# Designing a minibinder against a dioxygenase beta subunit

The target is the beta subunit of an aromatic-ring-hydroxylating dioxygenase from Acidianus, or possibly one domain of it: MQSLENIEMYLNYDKNEVSENEYIKIVRFLNREAELLEYHNYIDWLDLLHPDMEYIVLVRELKDKKDKSMSNGLVIYDKINTIKIKIDRLNSNDAWSDNPPSVSKYLITNTLAYNFLDYYLARSNVLFIKYRSTDLMYLSYKRVDIISKNMKLVKRIVLPDVHSINLQDLTYFL

The starting design is a 72-residue minibinder: SAEEYFRVMEEIGDIIAEAVQRGERIDVEAILAIIRGSGFRLALLKMLLLQYGDYLSPEDREEVRRELRELQ

A model of the two together, with the target as the first chain:
């Protein structure tokens, strides 16, 4: 298992910018990947994942010890085996809904991309929007993507901008 | 340490994924033992319920909730 002690390094990495052609390739990959998630095409989405994929969501700690949601941190950590379990759960939930399917959008902006060892490192701001019946949900976050040179997602680190997150929002892949 | 937390999360995930793939009951006693031996009991109990609660039997889920209530 790769250690994640260097989260700050990923968030601040700024060396060896990719070429313009590489940048376009990376942005097209991220846009295609987001489109698959928007349409709940998890089969094709899984094909974009490297076998060693790590999916990490870091929720900042709350300072108030009286809050029942308090912890040292809420961290989602998934590998391919647990990603597949979550996909099965998402498919079951979609099948049980009598309401029209929810509409989701990933607005990926301000992408900067770098050569990082034998990988690409892309860092983006993302606004995730979810429409359900009468509910509208927003979640903004910083995201780091480690992408192999043959265009597979190897690692995704998500850092939500808010301290307190609706736990239902964490059931989606961000 | 964050490294320890991720190692424990991976271990729990592996236990759950293997059981689900085989159609077997999840060994919650083994998972709780791992959680008690860690420095992250509150966070791990919450994540167990949030990420995997629907895969636990009602009895096992209540056992996890009971342990979580004892820490709060």
């Amino acid at each position: 298992m790769q250690s994640l002690e260097n989260i700050e390094m990923y968030l601040n990495y700024d060396k060896n910018e990719v070429s313009e052609n590489e940048y376009i390739k990376i942005v097209r990959f991220l846009n295609r990947e987001a489109e698959l998630l928007e349409y709940h095409n998890y089969i094709d989405w899984l094909d974009l994942l490297h076998p060693d994929m790590e999916y990490i969501v870091l929720v900042r700690e709350l300072k108030d010890k009286k809050d029942k949601s308090m912890s040292n941190g809420l961290v989602i950590y998934d590998k391919i085996n647990t990603i597949k379990i979550k996909i099965d759960r998402l498919n079951s939930n979609d099948a049980w809904s009598d309401n029209p399917p929810s509409v989701s959008k990933y607005l990926i902006t301000n992408t900067l991309a770098y050569n990082f060892l034998d990988y690409y490192l892309a860092r983006s701001n993302v606004l995730f929007i979810k429409y359900r019946s009468t509910d509208l949900m927003y979640l903004s976050y910083k995201r780091v993507d480690i992408i192999s040179k043959n265009m597979k997602l190897v690692k995704r680190i998500v850092l939500p901008d808010v301290h307190s997150i609706n736990l239902q929002d964490l059931t989606y892949f961000l | 340490s964050a490294e320890e937390y991720f190692r424990v999360m991976e271990e729990i995930g592996d236990i759950i994924a293997e059981a689900v793939q085989r159609g077997e009951r999840i060994d919650v006693e083994a998972i709780l033992a791992i959680i008690r031996g860690s420095g992250f009991r509150l966070a791990l109990l919450k994540m167990l319920l949030l990420q995997y609660g629907d895969y636990l039997s009602p009895e096992d889920r209540e056992e996890v909730r009971r342990e979580l209530r004892e820490l709060q």

The site spans the target's N-terminus, the strand containing Val75 to Asp78, the loop residue Lys79 and a helix bearing Asn81, Ile85 and Arg89. The binder meets it with its first and third helices. None of these binders has been made or assayed, so every structure and outcome is a computed prediction.

Each variant is built on and compared with the current lead, initially the starting design. Substitutions are always in the binder, and target residues are identified as such.

Variant 1. Asp14 to Ser is combined with Tyr55 to Ile. Asp14 hydrogen bonds to target Asn81, while Tyr55 rests against target Ile85 and hydrogen bonds to its backbone. The variant is predicted to reduce affinity greatly. Both hydrogen bonds disappear, and binder Val20 loses target Ile85. The shorter side chains probably cannot reach the target helix well, and Ile has no hydroxyl to offer.

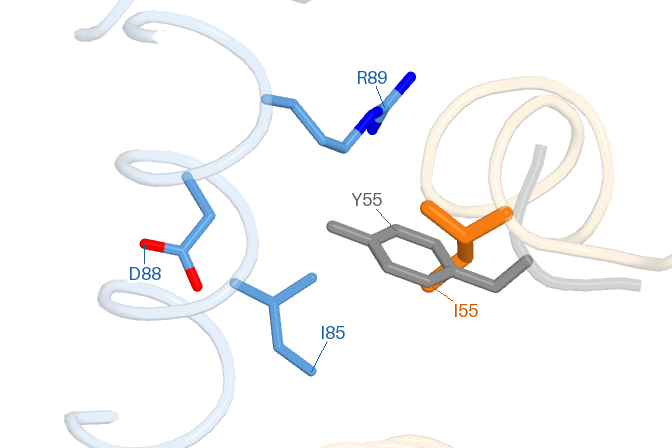
Tyr55 to Ile near target Ile85, Asp88 and Arg89, with the old side chain gray, the new one orange and target residues blue. The close-ups each come from a single predicted structure, whose polar contacts are dashed; the discussion ignores those that don't recur across predictions.

Variant 2. Glu10 goes to Asp and Leu42 to Asn. Glu10 lies against target Tyr77 and forms a salt bridge with target Lys79; Leu42 grazes target Met70. No effect on affinity is expected, and the lead stands. Asp10 keeps both partners, suggesting that a shorter acid serves equally well. Asn42 remains peripheral.

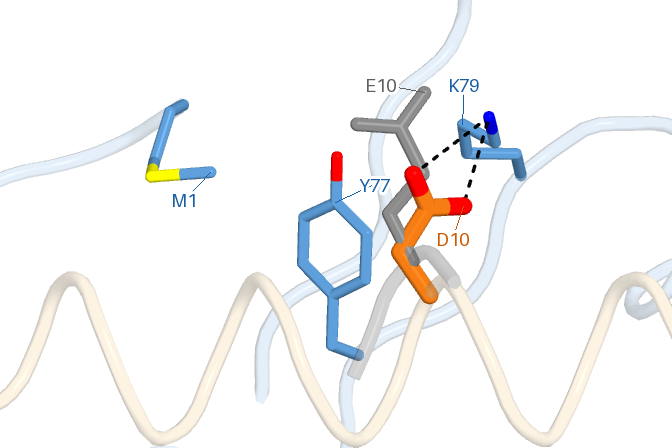
Glu10 to Asp, with target Met1, Tyr77 and Lys79.

Variant 3. The substitutions are Glu3 to Leu, Glu10 to Ile and Gly39 to Pro. Glu3 contacts target Ser3, Glu10 pairs with target Lys79, and Gly39 sits in a loop without lasting target contact. The modelled interface binds far worse. Leu3 and Ile10 both meet target Met1, but the salt bridge is gone and binder Met9 loses target Tyr77. Removing the charge at position 10 is a plausible cause, although Pro39 could also strain the loop.

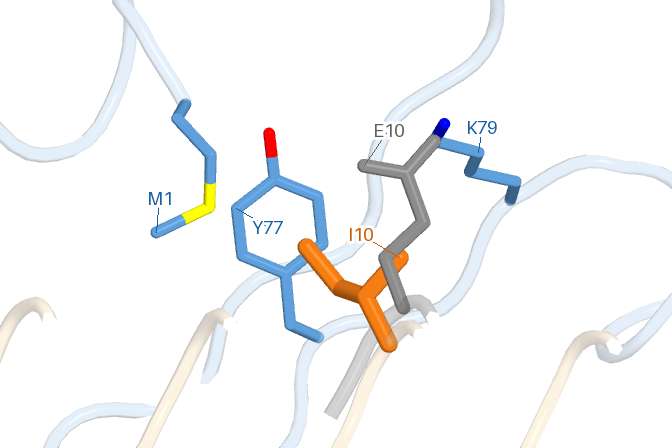
Glu10 to Ile, with target Met1, Tyr77 and Lys79.

Variant 4. Glu3 to Tyr and Arg7 to Phe replace residues touching target Ser3 and Met1, respectively. The computed verdict is essentially unchanged binding, so neither is adopted. Tyr3 hydrogen bonds to target Glu5, while Phe7 only brushes target Met1. The gain and loss may cancel, or these contacts may matter little.

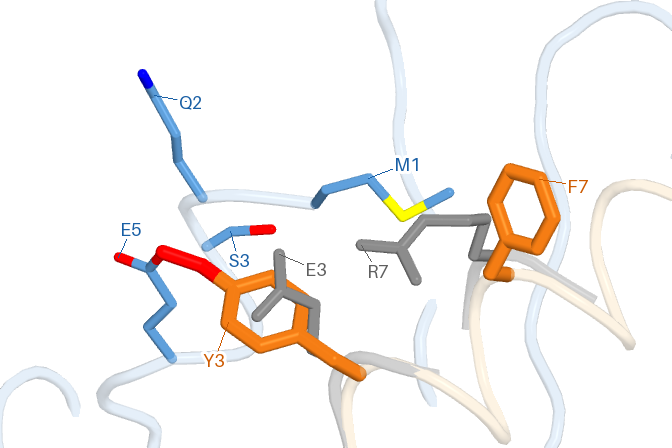
Glu3 to Tyr and Arg7 to Phe, with target Met1, Gln2, Ser3 and Glu5.

Variant 5. Tyr5 goes to Phe, Lys46 to Ala and Gln51 to Asp. Tyr5 lies against target Val75, Lys46 skims target Leu74, and Gln51 meets target Ile76. With these in place, predicted binding falls steeply. No reliable binding arrangement emerges, so contacts cannot explain the loss. One possibility is that a short, charged Asp51 sits poorly beside the nonpolar Ile76 and acidic Asp78 of the target.

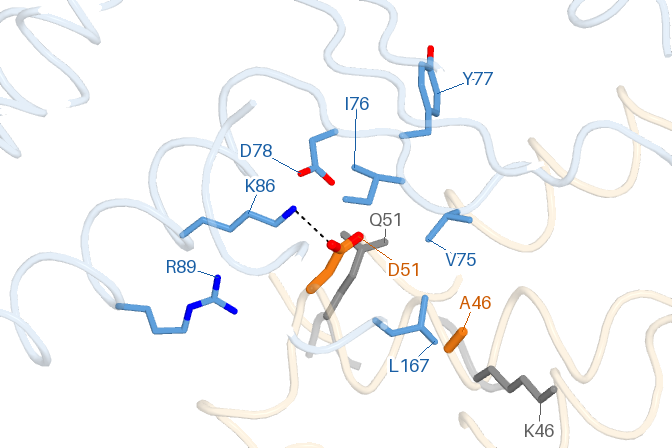
Gln51 to Asp and Lys46 to Ala, with target residues including Val75, Ile76, Tyr77 and Asp78.

Variant 6. Met9 to Phe accompanies Gly13 to Ser. Met9 rests on target Tyr77, and Gly13 lightly contacts target Asn81 and Thr82. The predicted outcome for target engagement is a large loss. Phe9 still meets target Tyr77, but binder Asp14 loses its hydrogen bond and Arg7 its contact with target Met1. Added bulk at either position may push the first helix out of place.

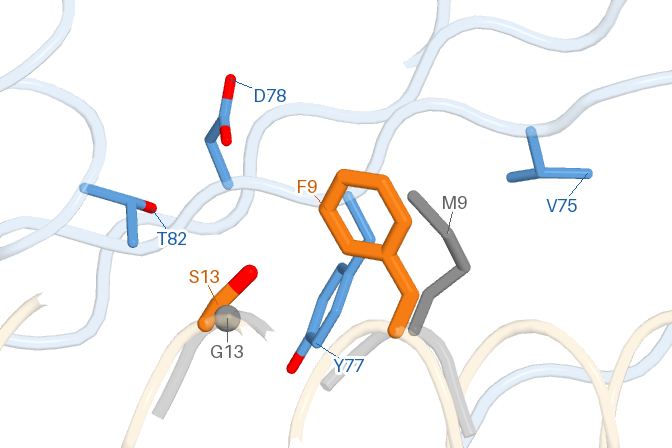
Met9 to Phe and Gly13 to Ser, with target Val75, Tyr77, Asp78 and Thr82.

Variant 7. Phe40 goes to Lys, Leu42 to Arg and Tyr52 to Phe. Phe40 has no stable target partner, Leu42 grazes target Met70, and Tyr52 just reaches target Asp78 and Thr82. The variant is predicted to preserve affinity and does not replace the lead. Phe52 settles against target Thr82, suggesting that the hydroxyl is dispensable. Neither new positive charge finds a target partner.

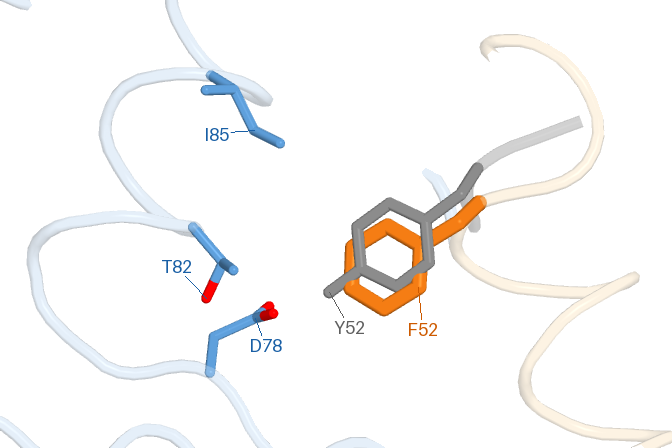
Tyr52 to Phe, with target Asp78, Thr82 and Ile85.

Variant 8. The substitutions are Ala43 to Ser, Tyr52 to Asn and Gln72 to Pro. Of the original residues, only Tyr52 touches the target, and lightly. The expected effect on affinity is severely detrimental. The complex cannot be modelled with confidence, leaving the cause uncertain. Since Phe is tolerated at position 52, its ring may support the interface or the binder's own fold.

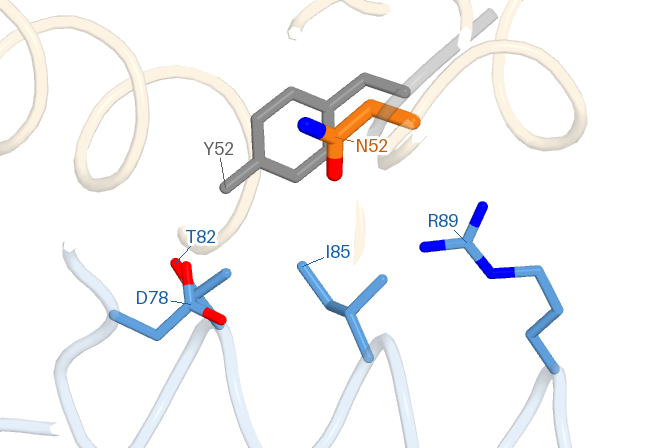
Tyr52 to Asn, with target Asp78, Thr82, Ile85 and Arg89.

Variant 9. Tyr5 to Trp is paired with Ile16 to Val. Tyr5 contacts target Val75, and Ile16 brushes target Ile85. The modelled interface binds better, and this variant becomes the current lead. Trp5 keeps target Val75, which its larger ring may cover more fully, while Val16 makes no lasting contact. Binder Phe6 trades target Met1 and Leu4 for Ile7, Tyr52 gains target Ile85, and Tyr55 hydrogen bonds to target Asp88. Either substitution could be responsible.

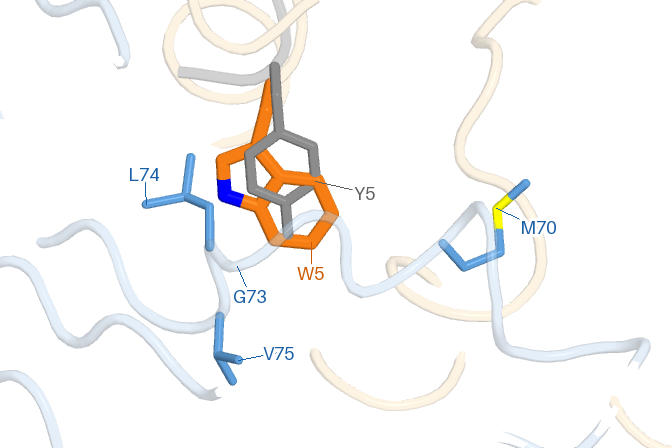
Tyr5 to Trp, with target Met70, Gly73, Leu74 and Val75.

Variant 10. Ala2 goes to Thr, Met47 to Phe and Asp54 to Pro. In the current lead, Ala2 touches target Ser3 and Leu4, Met47 touches target Val75 and Ile76, and Asp54 forms a salt bridge with target Arg89. The computed verdict is improved binding, and all three are carried forward. The binder shifts: Thr2 hydrogen bonds to target Glu5 and the backbone of target Leu4, Phe47 meets target Tyr77, and Pro54 rests against target Arg89. Binder Trp5 and Phe6 also gain target Leu4. Together, these contacts may outweigh the lost salt bridge and the Tyr55 hydrogen bonds given up at target Asp88 and Arg89.

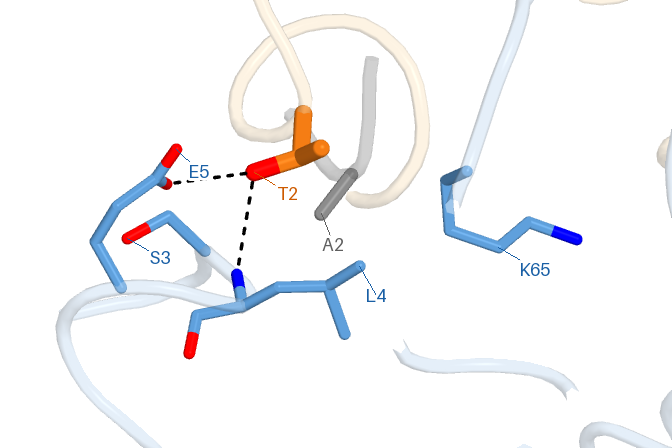
Ala2 to Thr, with target Ser3, Leu4, Glu5 and Lys65.

Variant 11. Glu3 to Ile joins Phe47 to Tyr. Glu3 now only skims target Gln2 and Ser3, while Phe47 lies against target Tyr77. With this pair in place, predicted binding falls. Ile3 has no stable partner, and Tyr47 meets target Val75 and hydrogen bonds to the backbone of target Tyr77. Despite other new polar contacts, binder Thr2 loses target Glu5 and Trp5 loses target Leu4. Loosening at the target's N-terminus may cost more than is gained.

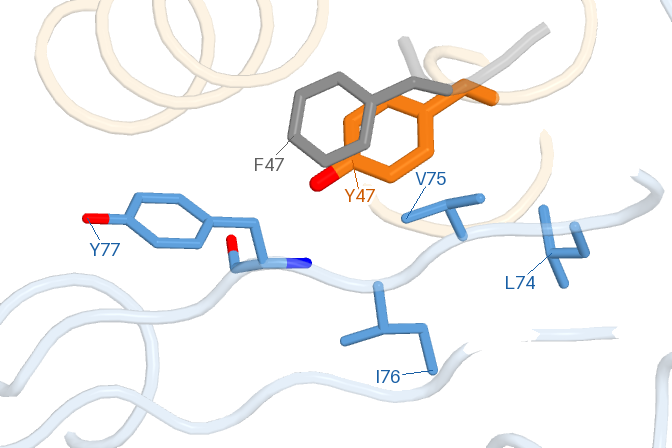
Phe47 to Tyr, with target Leu74, Val75, Ile76 and Tyr77.

Variant 12. Thr2 goes to Glu, Asp14 to Asn and Gly39 to Asp. Thr2 hydrogen bonds to target Leu4 and Glu5, Asp14 to target Asn81, and Gly39 has no partner. The predicted outcome for engagement is a large loss. Asn14 keeps its hydrogen bond, but Glu2 merely touches target Ser3, and binder Glu10 loses target Tyr77. Glu2 lacks the hydroxyl donor of Thr and may be repelled by target Glu5.

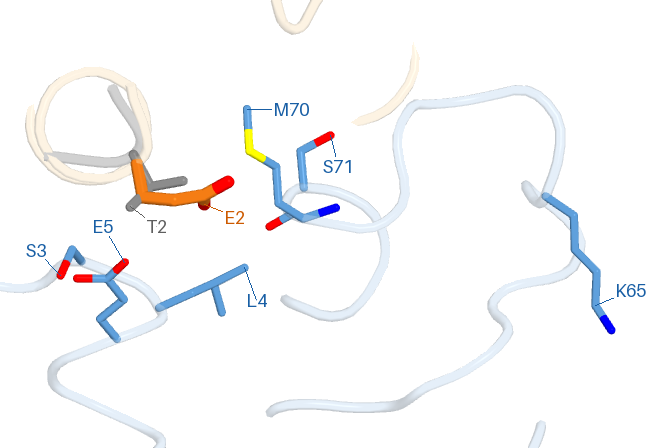
Thr2 to Glu, with target residues including Ser3, Leu4, Glu5 and Lys65.

Variant 13. The substitutions are Glu3 to Leu, Asp14 to Glu and Arg41 to Met. Glu3 is marginal, Asp14 bonds to target Asn81, and Arg41 has no lasting target contact. The variant is predicted to reduce affinity greatly. Glu14 retains the hydrogen bond, and Leu3 and Met41 find no partners. The binder moves, however: Trp5 and Met9 gain target Leu74, while Thr2 and Trp5 release target Leu4. The longer Glu14 may displace the helix, though its effect is not isolated.

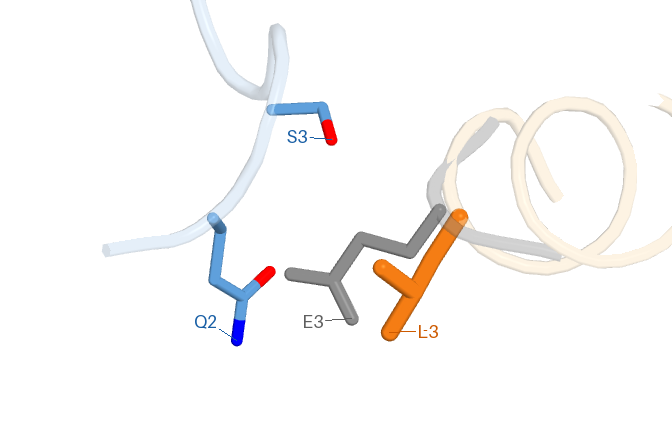
Glu3 to Leu, with target Gln2 and Ser3.

Variant 14. Phe6 goes to Met, Phe40 to Leu and Tyr52 to Val. Phe6 nestles among target Gln2, Ser3, Leu4, Ile7, Ile56 and Tyr77; Phe40 has no target partner; Tyr52 contacts target Thr82. The expected effect on affinity is strongly detrimental, and no dependable binding geometry results. Flexible Met may fill the Phe6 pocket poorly, but losing the ring at position 52, as in variant 8, is also a candidate.

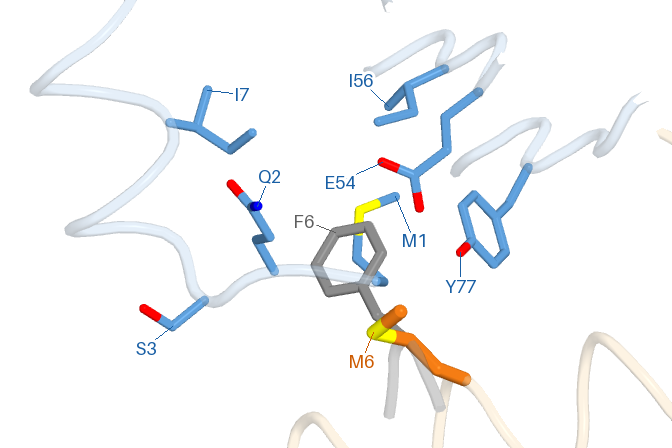
Phe6 to Met, with target residues including Gln2, Ser3, Ile7, Ile56 and Tyr77.

Variant 15. Thr2 goes to Gln, Gln21 to Met and Phe40 to Tyr. Only Thr2 engages the target, at Leu4 and Glu5. The modelled interface binds worse. Gln2 keeps the backbone hydrogen bond to target Leu4 but not the bond to target Glu5, and Met21 and Tyr40 add only glancing contacts. As in variant 12, a longer side chain seems unable to match the geometry of Thr.

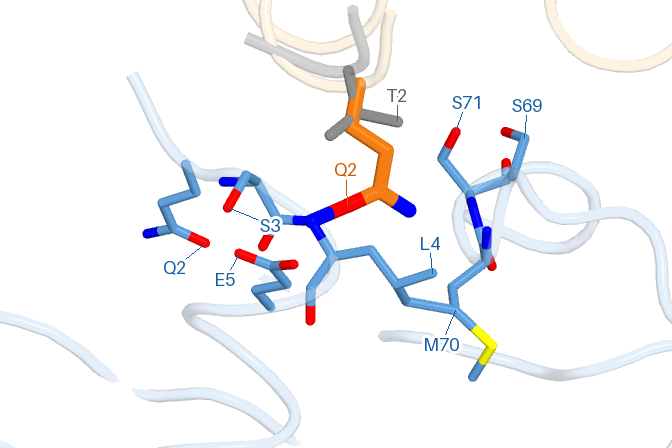
Thr2 to Gln, with target residues including Gln2, Ser3, Leu4 and Glu5.

Variant 16. Glu3 goes to Tyr, Glu10 to Ser and Arg41 to His. Glu3 skims the target's N-terminus, Glu10 pairs with target Lys79, and Arg41 has no target partner. The computed verdict is reduced binding. Ser10 hydrogen bonds to target Lys79, whose salt bridge passes to binder Asp14, while Thr2 loses its hydrogen bonds and Trp5 loses target Leu4. Together with variants 2 and 3, this suggests that an acid at position 10 helps position the helix.

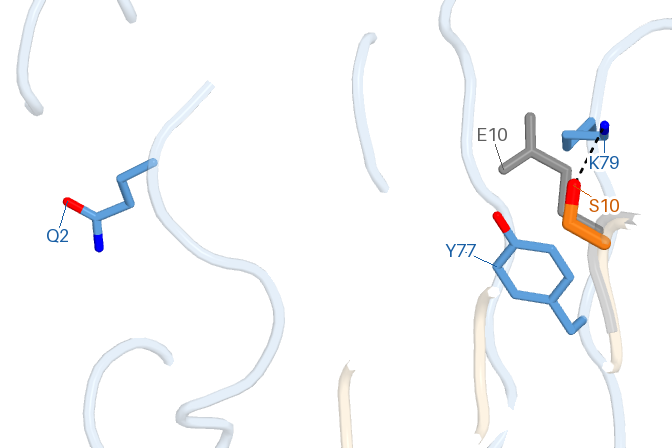
Glu10 to Ser, with target Gln2, Tyr77 and Lys79.

The best design is variant 10, carrying Ala2 to Thr, Tyr5 to Trp, Ile16 to Val, Met47 to Phe and Asp54 to Pro. Its interface is modelled with confidence, and it is predicted to bind far better than the starting design.

Its sequence is: STEEWFRVMEEIGDIVAEAVQRGERIDVEAILAIIRGSGFRLALLKFLLLQYGPYLSPEDREEVRRELRELQ

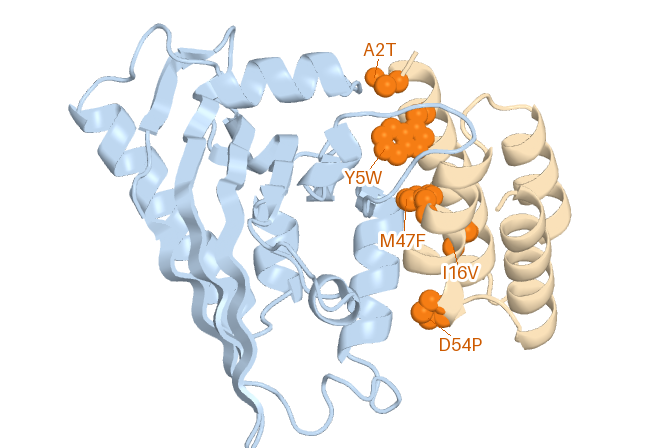
The final complex, with the target pale blue, the binder pale orange and side chains that differ from the start as orange spheres.

Because substitutions are made in groups, individual preferences remain inferences. The predictions favor a nonpolar patch of binder Trp5, Phe6, Met9 and Phe47 over target Leu4, Ile7, Ile56, Val75 and Tyr77. Around it they favor a short hydrogen-bonding Thr2 at target Leu4 and Glu5, Glu or Asp at position 10 opposite target Lys79, and Asp14 at target Asn81. The third helix is best served by Gln51 along the target strand, an aromatic ring at position 52, and Tyr55 against target Ile85 and Arg89. A salt bridge from position 54 appears unnecessary, and position 42 tolerates varied side chains.

The predictions argue against long side chains at position 2, neutral ones at 10, added bulk at 9 and 13 together, and loss of the rings at 6, 52 or 55. They also disfavor new contacts that come at the expense of the hold on target Leu4 and Glu5.